# Reshaping a nanobody against a VRR-NUC domain protein

Target, a VRR-NUC domain-containing protein from a marine sediment metagenome: MPKQGPEYRFRTRLCRRFDWAGYVAVKCAGSRPFDLIVMKGGYVAAVELKALGEDISPEQRSMQVRLAEQAGIDLILLRQYPRGRVLAVSLLEGDLSERGLQMLIEVLEGFLVDE

Starting nanobody: QVQLVESGGGLVQAGGSLRLSCAASGRTSSIENVGWFRQAPGKEREIVGAIWWRVGKTYYADSVRGRVTISRDYAQNTVYLQMNSLKPEDTAVYYCAATRPLIFGGDYEPSIFDYWGQGTQVTVSS

Predicted structure:
Amino acid sequence: MPKQGPEYRFRTRLCRRFDWAGYVAVKCAGSRPFDLIVMKGGYVAAVELKALGEDISPEQRSMQVRLAEQAGIDLILLRQYPRGRVLAVSLLEGDLSERGLQMLIEVLEGFLVDE
Amino acid sequence: QVQLVESGGGLVQAGGSLRLSCAASGRTSSIENVGWFRQAPGKEREIVGAIWWRVGKTYYADSVRGRVTISRDYAQNTVYLQMNSLKPEDTAVYYCAATRPLIFGGDYEPSIFDYWGQGTQVTVSS
């Protein structure tokens, strides 16, 4: 069996954090088209997860952007950063939605304290 | 793409106050975080504090907590650093920096920030 890697641990911790914050987090099979779909109270967002040293290929990014725009949902990249930090950025052009910003605060504020 | 210009530096007596400004121009709609850093001679650049541009949430380094305030003027695309009770150890070049990601977890390293101003000198005399 494959050993657990940094992305598996990062994904697992984030899924628990989404659940703690009251979000339904659906892991997409084979991480396609996204790593996660998260939902709460009528809000839906696509979430892509990158552990240390991982990047999104230009082709993957273009496909994911098209799908998120077609679905009318946020597309958010959560990037692991050293010492338990997380960088969060919208992959869509323009500002992250107000509801998406609210979600990021609900899920990620205090995340490192729980470690 | 984004240009940052600091102003307001100068010479001030210990115990005094100073307000620095950071004017942003260019494609500023993509920026979510603005930070103030400082670098004293012979030292590495260190965080002073940061502000989430749209929300106004602030972070302050422990070394300056209680003595500085970061604020923004949304209409003027400007971020301010108000410094009070200045000490000689506050002497440094102060830099404004900006980046697109939101940062969770507290530590604000220079490497996270994509855009930098030229810096403004603050000198605190005893």
């Amino acid at each position: 069996m494959p050993k657990q890697g940094p992305e598996y641990r990062f994904r697992t911790r984030l899924c628990r954090r989404f659940d703690w914050a009251g979000y339904v987090a659906v892991k997409c099979a084979g991480s396609r088209p996204f790593d996660l779909i998260v939902m709460k109270g009528g809000y839906v967002a696509a979430v892509e997860l990158k552990a240390l040293g991982e990047d999104i290929s230009p082709e993957q990014r273009s496909m994911q952007v098209r799908l998120a725009e077609q679905a009318g949902i946020d597309l958010i990249l959560l990037r692991q950063y050293p010492r338990g930090r997380v960088l969060a950025v919208s992959l869509l052009e323009g500002d992250l939605s107000e509801r998406g910003l609210q979600m990021l605060i609900e899920v990620l504020e205090g995340f490192l304290v729980d470690e | 793409q984004v240009q940052l210009v600091e102003s307001g530096g100068g010479l001030v007596q210990a115990g005094g106050s100073l307000r620095l400004s950071c004017a942003a121009s260019g494609r500023t709609s993509s920026i979510e975080n603005v930070g103030w850093f400082r670098q004293a001679p012979g030292k590495e650049r260190e965080i002073v504090g940061a502000i989430w541009w749209r929300v106004g949430k602030t972070y302050y380094a422990d070394s300056v907590r209680g003595r500085v305030t970061i604020s923004r003027d949304y209409a003027q695309n400007t971020v301010y650093l108000q410094m009070n009770s200045l000490k000689p150890e506050d002497t440094a070049v102060y830099y404004c920096a900006a980046t697109r990601p939101l940062i969770f977890g507290g530590d604000y390293e220079p490497s996270i920030f994509d855009y930098w101003g030229q810096g403004t000198q603050v000198t605190v005399s005893s």

The site combines a target strand, R85 to S90, with nearby loops and a helix bearing L101, L104, I105 and L108. The binder's CDR3 loop pairs with the strand, while CDR2 rests against the helix. Numbering is sequential along each chain.

All structures here are modelled, so every effect on binding is a prediction rather than a measurement. Each variant makes swaps in the parent sequence, the best binder so far.

## F104->W and I112->L

What does a larger ring at 104 do alongside leucine at 112?

Prediction: Computed binding goes down. Binder W104 keeps the backbone hydrogen bond to target V86 but trades packing on A88 for I105. Binder L112 still meets target Y81. The larger ring may fit less well between strand and helix, though neither swap is isolated.

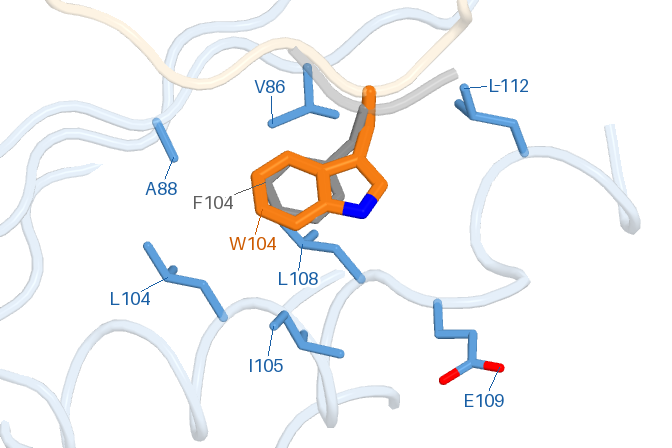
F104->W near target A88 and I105, with the old side chain gray, the new one orange and target residues blue. These views use one predicted model apiece and draw its polar contacts as dashes; a bond that most other predictions lack is treated as absent in the text.

## E109->P

Does the binder need its negative charge at 109?

Prediction: Computed binding is essentially unchanged, and the parent sequence stays. Salt bridges to target R83 and R85 give way to packing on R85. Binder D107 gains a bridge to that arginine, perhaps compensating.

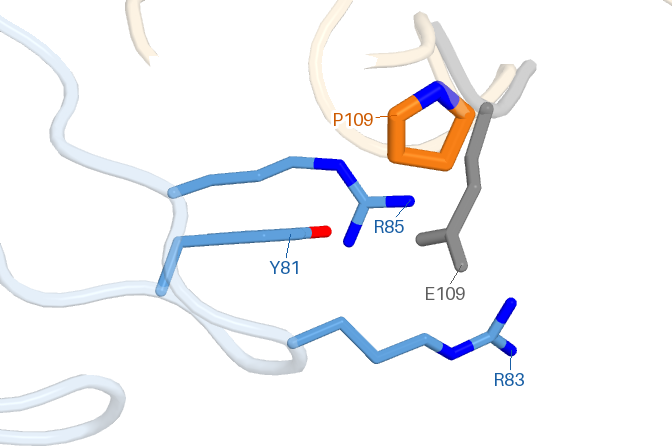
E109->P near target Y81, R83 and R85.

## S29->M and S30->P

What happens when two CDR1 serines become nonpolar?

Prediction: The calculation favors this variant, which becomes the parent sequence. Binder P30 lies against target G94 and D95, where serine has no lasting contact, while binder M29 finds no steady partner. Proline may also stiffen the loop.

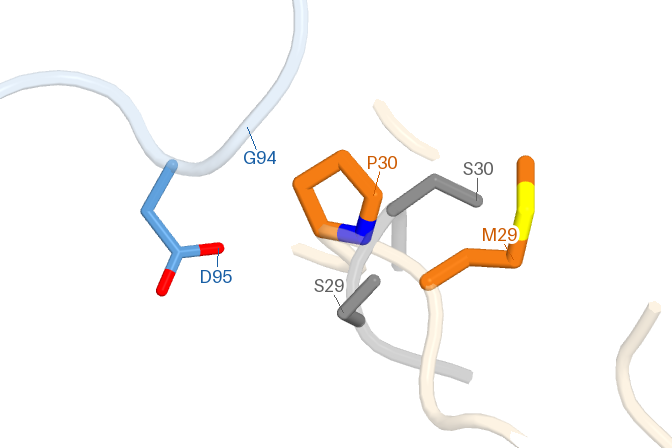
S29->M and S30->P near target G94 and D95.

## W52->F

How does a smaller CDR2 ring fare?

Prediction: It comes out level and is not kept. The ring loses target I105, while binder K57 gains packing on target E109, possibly offsetting the loss.

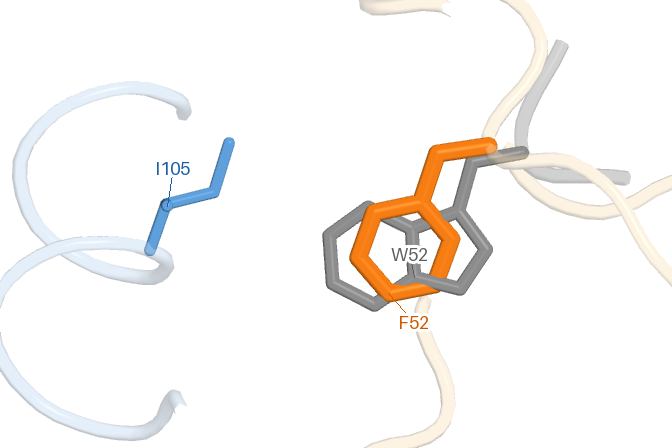
W52->F near target I105.

## M29->S

What if position 29 returns to serine?

Prediction: Computed binding hardly moves, so methionine stays. Serine adds hydrogen bonds to target D95, but binder R100 loses those to target L92 and G94. With methionine dispensable, the earlier gain appears to come from binder P30.

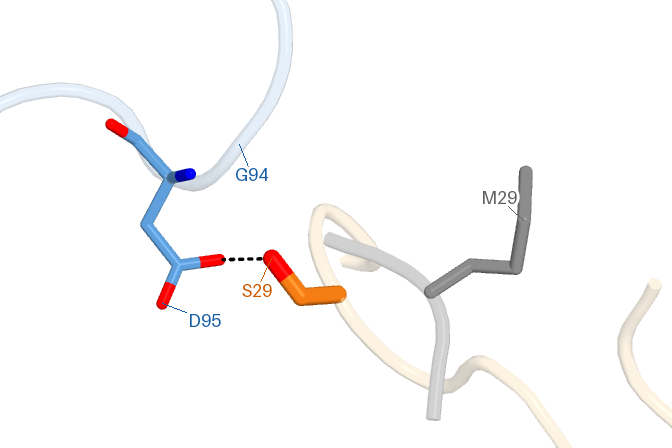
M29->S near target G94 and D95.

## R54->T and R100->E

What follows from neutralizing one arginine and reversing another's charge?

Prediction: The variant is strongly disfavored by the calculation, with no reliable placement on the target. In the parent sequence, R54 bonds to the backbone of target L96, pairs with E98 and leans on L101. Binder R100 bonds to the target backbone at S90, L92 and G94. Losing either arginine could be responsible.

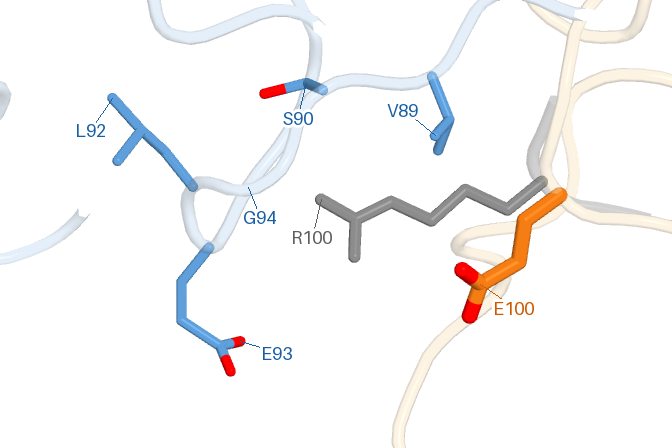
R100->E near target V89, S90, L92 and G94.

## G105->Y and D107->E

How does CDR3 respond to an added ring and a longer acid?

Prediction: The modelled interaction gets weaker. Binder Y105 reaches target L112, but binder E107 loses the salt bridge to target R83. That loss, or the loss of glycine's flexibility, may outweigh the new packing.

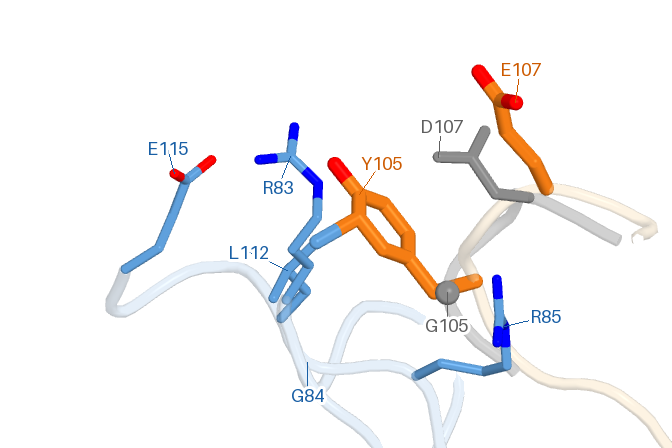
G105->Y and D107->E near target R83, R85 and L112.

## E32->S and I103->V

What comes of shortening these two side chains?

Prediction: The pair comes out behind. Binder S32 gives up a glancing contact with target L96, and valine still meets target L87. The cost may lie elsewhere: binder V55 leaves target L101, and binder R100 loses its bonds to target L92 and G94.

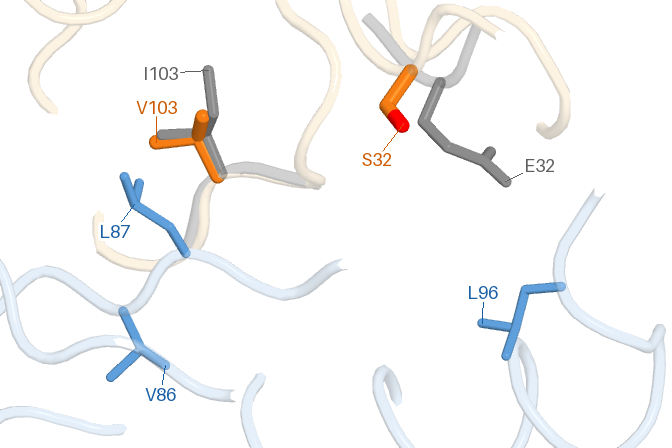
E32->S and I103->V near target L87 and L96.

## R54->L and L102->H

What if 54 turns nonpolar while 102 turns polar?

Prediction: Computed binding falls sharply, and the binder's position becomes uncertain. Leucine cannot reproduce arginine's polar bonds, while histidine replaces a side chain nestled against target L101 and L104. Either mismatch could contribute.

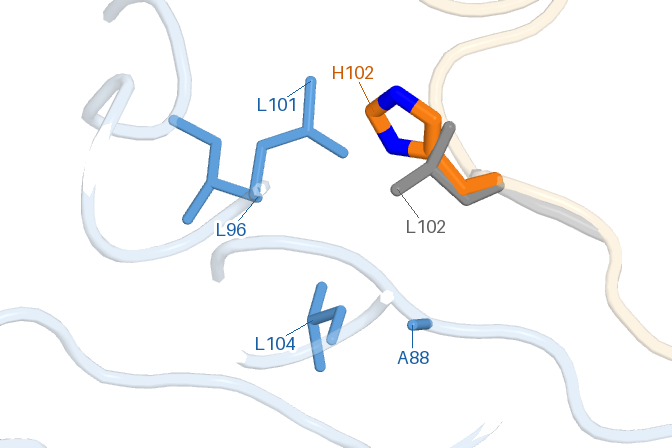
L102->H near target A88, L101 and L104.

## P30->R and E109->D

How do arginine at 30 and a shorter acid at 109 compare?

Prediction: The result is about even, and the parent sequence stays. Binder R30 still engages target G94 and D95, and binder D109 bridges to target R83 as well as R85. Lost hydrogen bonds from binder R100 may cancel the gains.

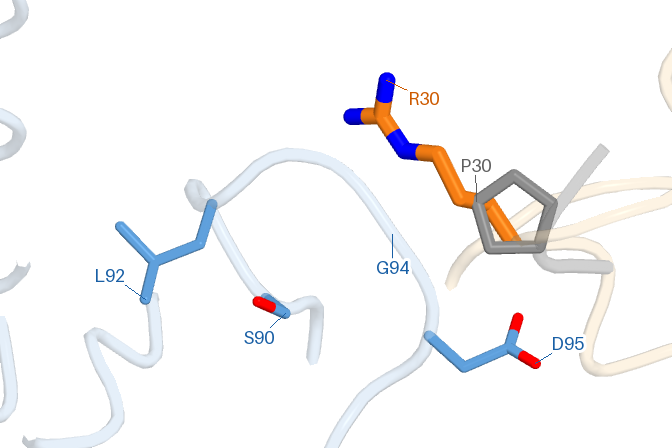
P30->R near target G94 and D95.

## P30->E, R54->G and V55->Y

What happens when CDR1 and CDR2 change together?

Prediction: These swaps are expected to impair binding. Binder E30 and G54 hold none of their predecessors' contacts, although binder Y55 still covers target L101. Binder E32 also approaches target D95, a possible source of repulsion.

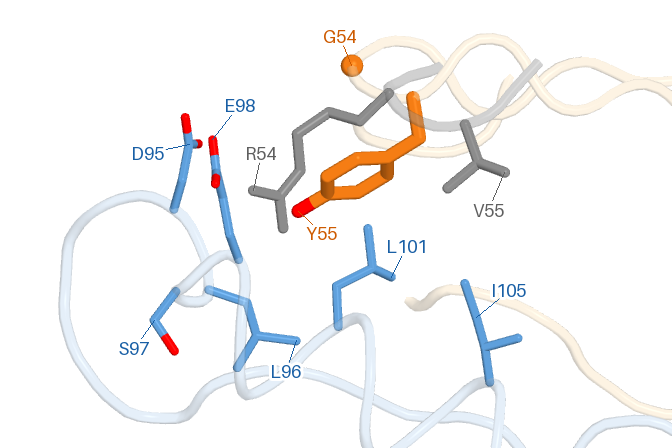
R54->G and V55->Y near target L96, E98 and L101.

## R54->M

Can a long, uncharged side chain stand in for arginine?

Prediction: The modelled interaction gets much weaker. Methionine only grazes target D95 and L96, losing the L96 hydrogen bond, E98 salt bridge and L101 packing. Some CDR3 contacts also disappear. This lone swap suggests that arginine's charged, hydrogen-bonding tip matters beyond its length.

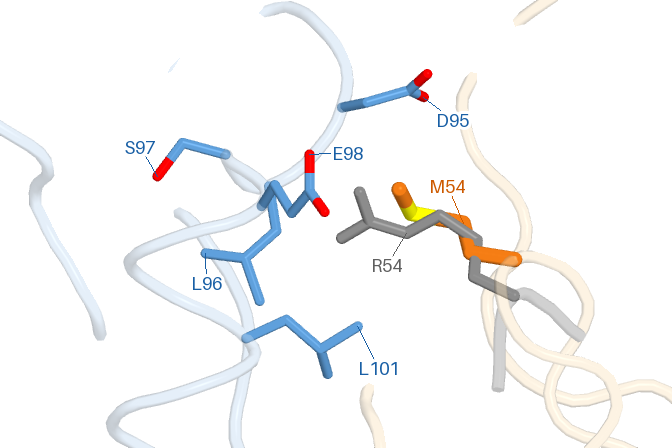
R54->M near target L96, E98 and L101.

## P101->E

What does an acid do beside the target strand?

Prediction: Computed binding goes up, and this becomes the parent sequence. Binder E101 preserves proline's packing on target L87 and V89 and adds a salt bridge to R79. Its carbon stem apparently suits the nonpolar surface while its tip reaches the charge.

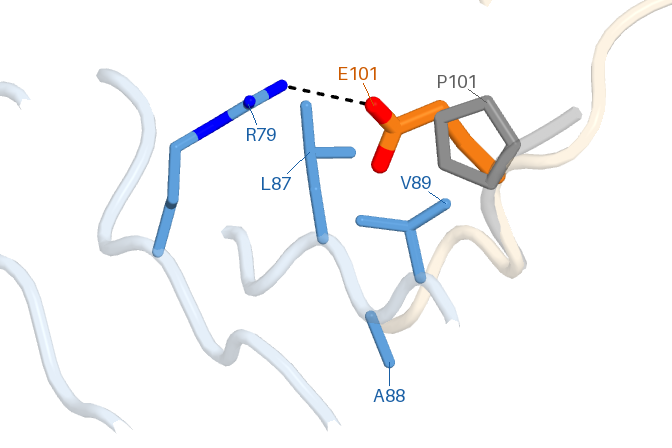
P101->E near target R79, L87 and V89.

## M29->S alongside E101

Does serine at 29 behave differently now?

Prediction: Computed binding stays about the same, and the swap is dropped. A faint contact with target D95 becomes hydrogen bonding, which may merely replace bonds to water.

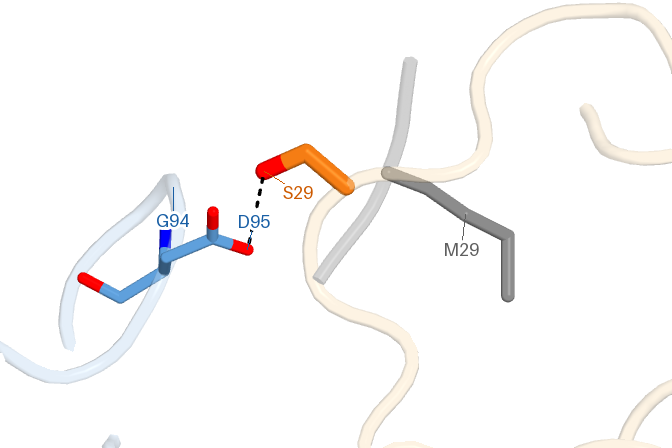
M29->S near target G94 and D95.

## M29->S, P30->S and W52->F

What if both original serines return, with phenylalanine at 52?

Prediction: The calculation disfavors the combination. Binder S29 bonds to target D95 and the ring retains target I105, but binder S30 loses proline's packing. Since the other swaps are neutral separately, removing proline is the likeliest cause.

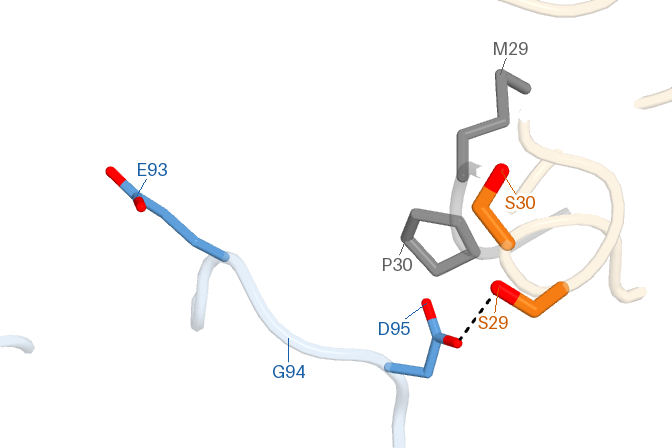
M29->S and P30->S near target G94 and D95.

## M29->S, N33->T and I103->L

How does serine at 29 fare with two conservative swaps?

Prediction: The variant comes out ahead and becomes the parent sequence. Binder L103 touches target R85 as well as L87, binder S29 bonds to target D95, and position 33 still has no steady partner. Leucine's different branching may suit the strand, but an indirect effect of threonine cannot be excluded.

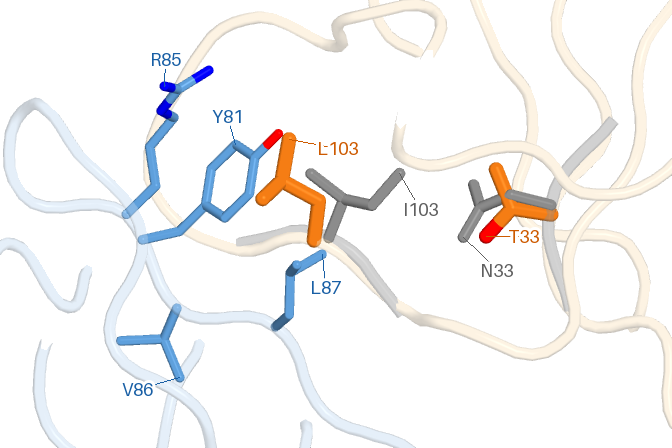
N33->T and I103->L, with target R85 and L87.

## R100->P, F104->L and E109->I

What happens when three CDR3 positions become aliphatic?

Prediction: Computed binding drops steeply. Binder P100 keeps target V89 but loses the hydrogen bonds to S90 and L92. Binder L104 retains only target L108, losing even the V86 backbone pairing. Binder I109 rests on target Y81 without bridging to R83 or R85. The blame cannot be apportioned.

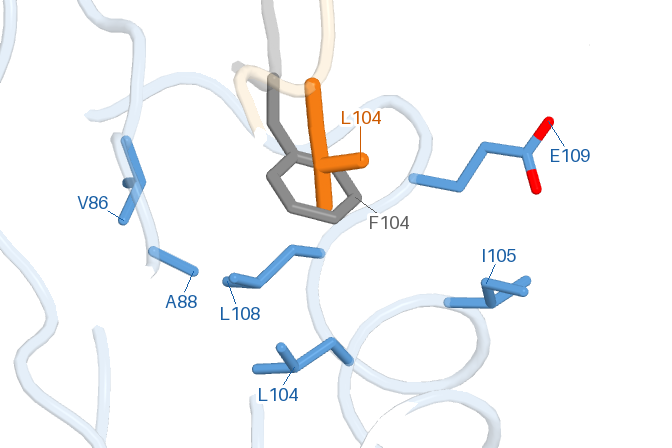
F104->L near target V86, L104 and L108.

## What this target wants from a binder

The best design carries S30->P, N33->T, P101->E and I103->L, and comes out far ahead of the start in the prediction.

Final nanobody: QVQLVESGGGLVQAGGSLRLSCAASGRTSPIETVGWFRQAPGKEREIVGAIWWRVGKTYYADSVRGRVTISRDYAQNTVYLQMNSLKPEDTAVYYCAATRELLFGGDYEPSIFDYWGQGTQVTVSS

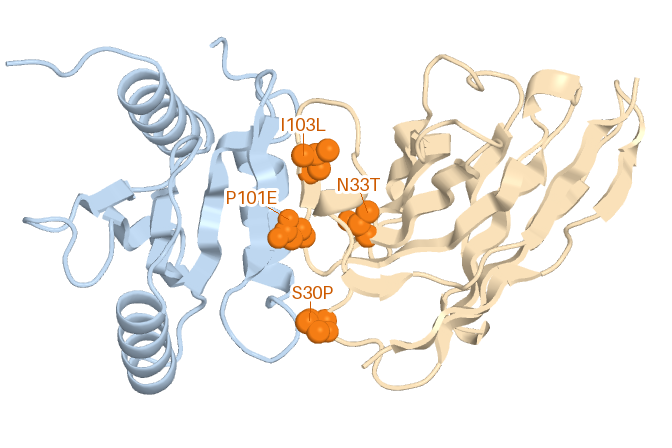
The final complex, with the target pale blue, the binder pale orange and side chains that differ from the start as orange spheres.

The predictions favor a CDR3 that pairs with target A88 and V86 through the backbones of binder L102 and F104, with phenylalanine against the helix. Along the strand, they favor glutamate at binder 101 to reach target R79, leucine at binder 103 over target L87, and arginine at binder 100 to bond to the target backbone. Of these, only the glutamate is tested alone.

Outside CDR3, the clearest predicted requirement is binder R54: every variant replacing it falls behind. Proline is favored at binder 30, against target G94, though arginine is tolerated in one pairing. Binder positions 29, 52 and 109 are more forgiving.

The calculations argue against removing either anchoring arginine. Less conclusively, because the swaps come in groups, they disfavor resizing binder F104, making 102 polar, shortening 103, or enlarging 105 and 107.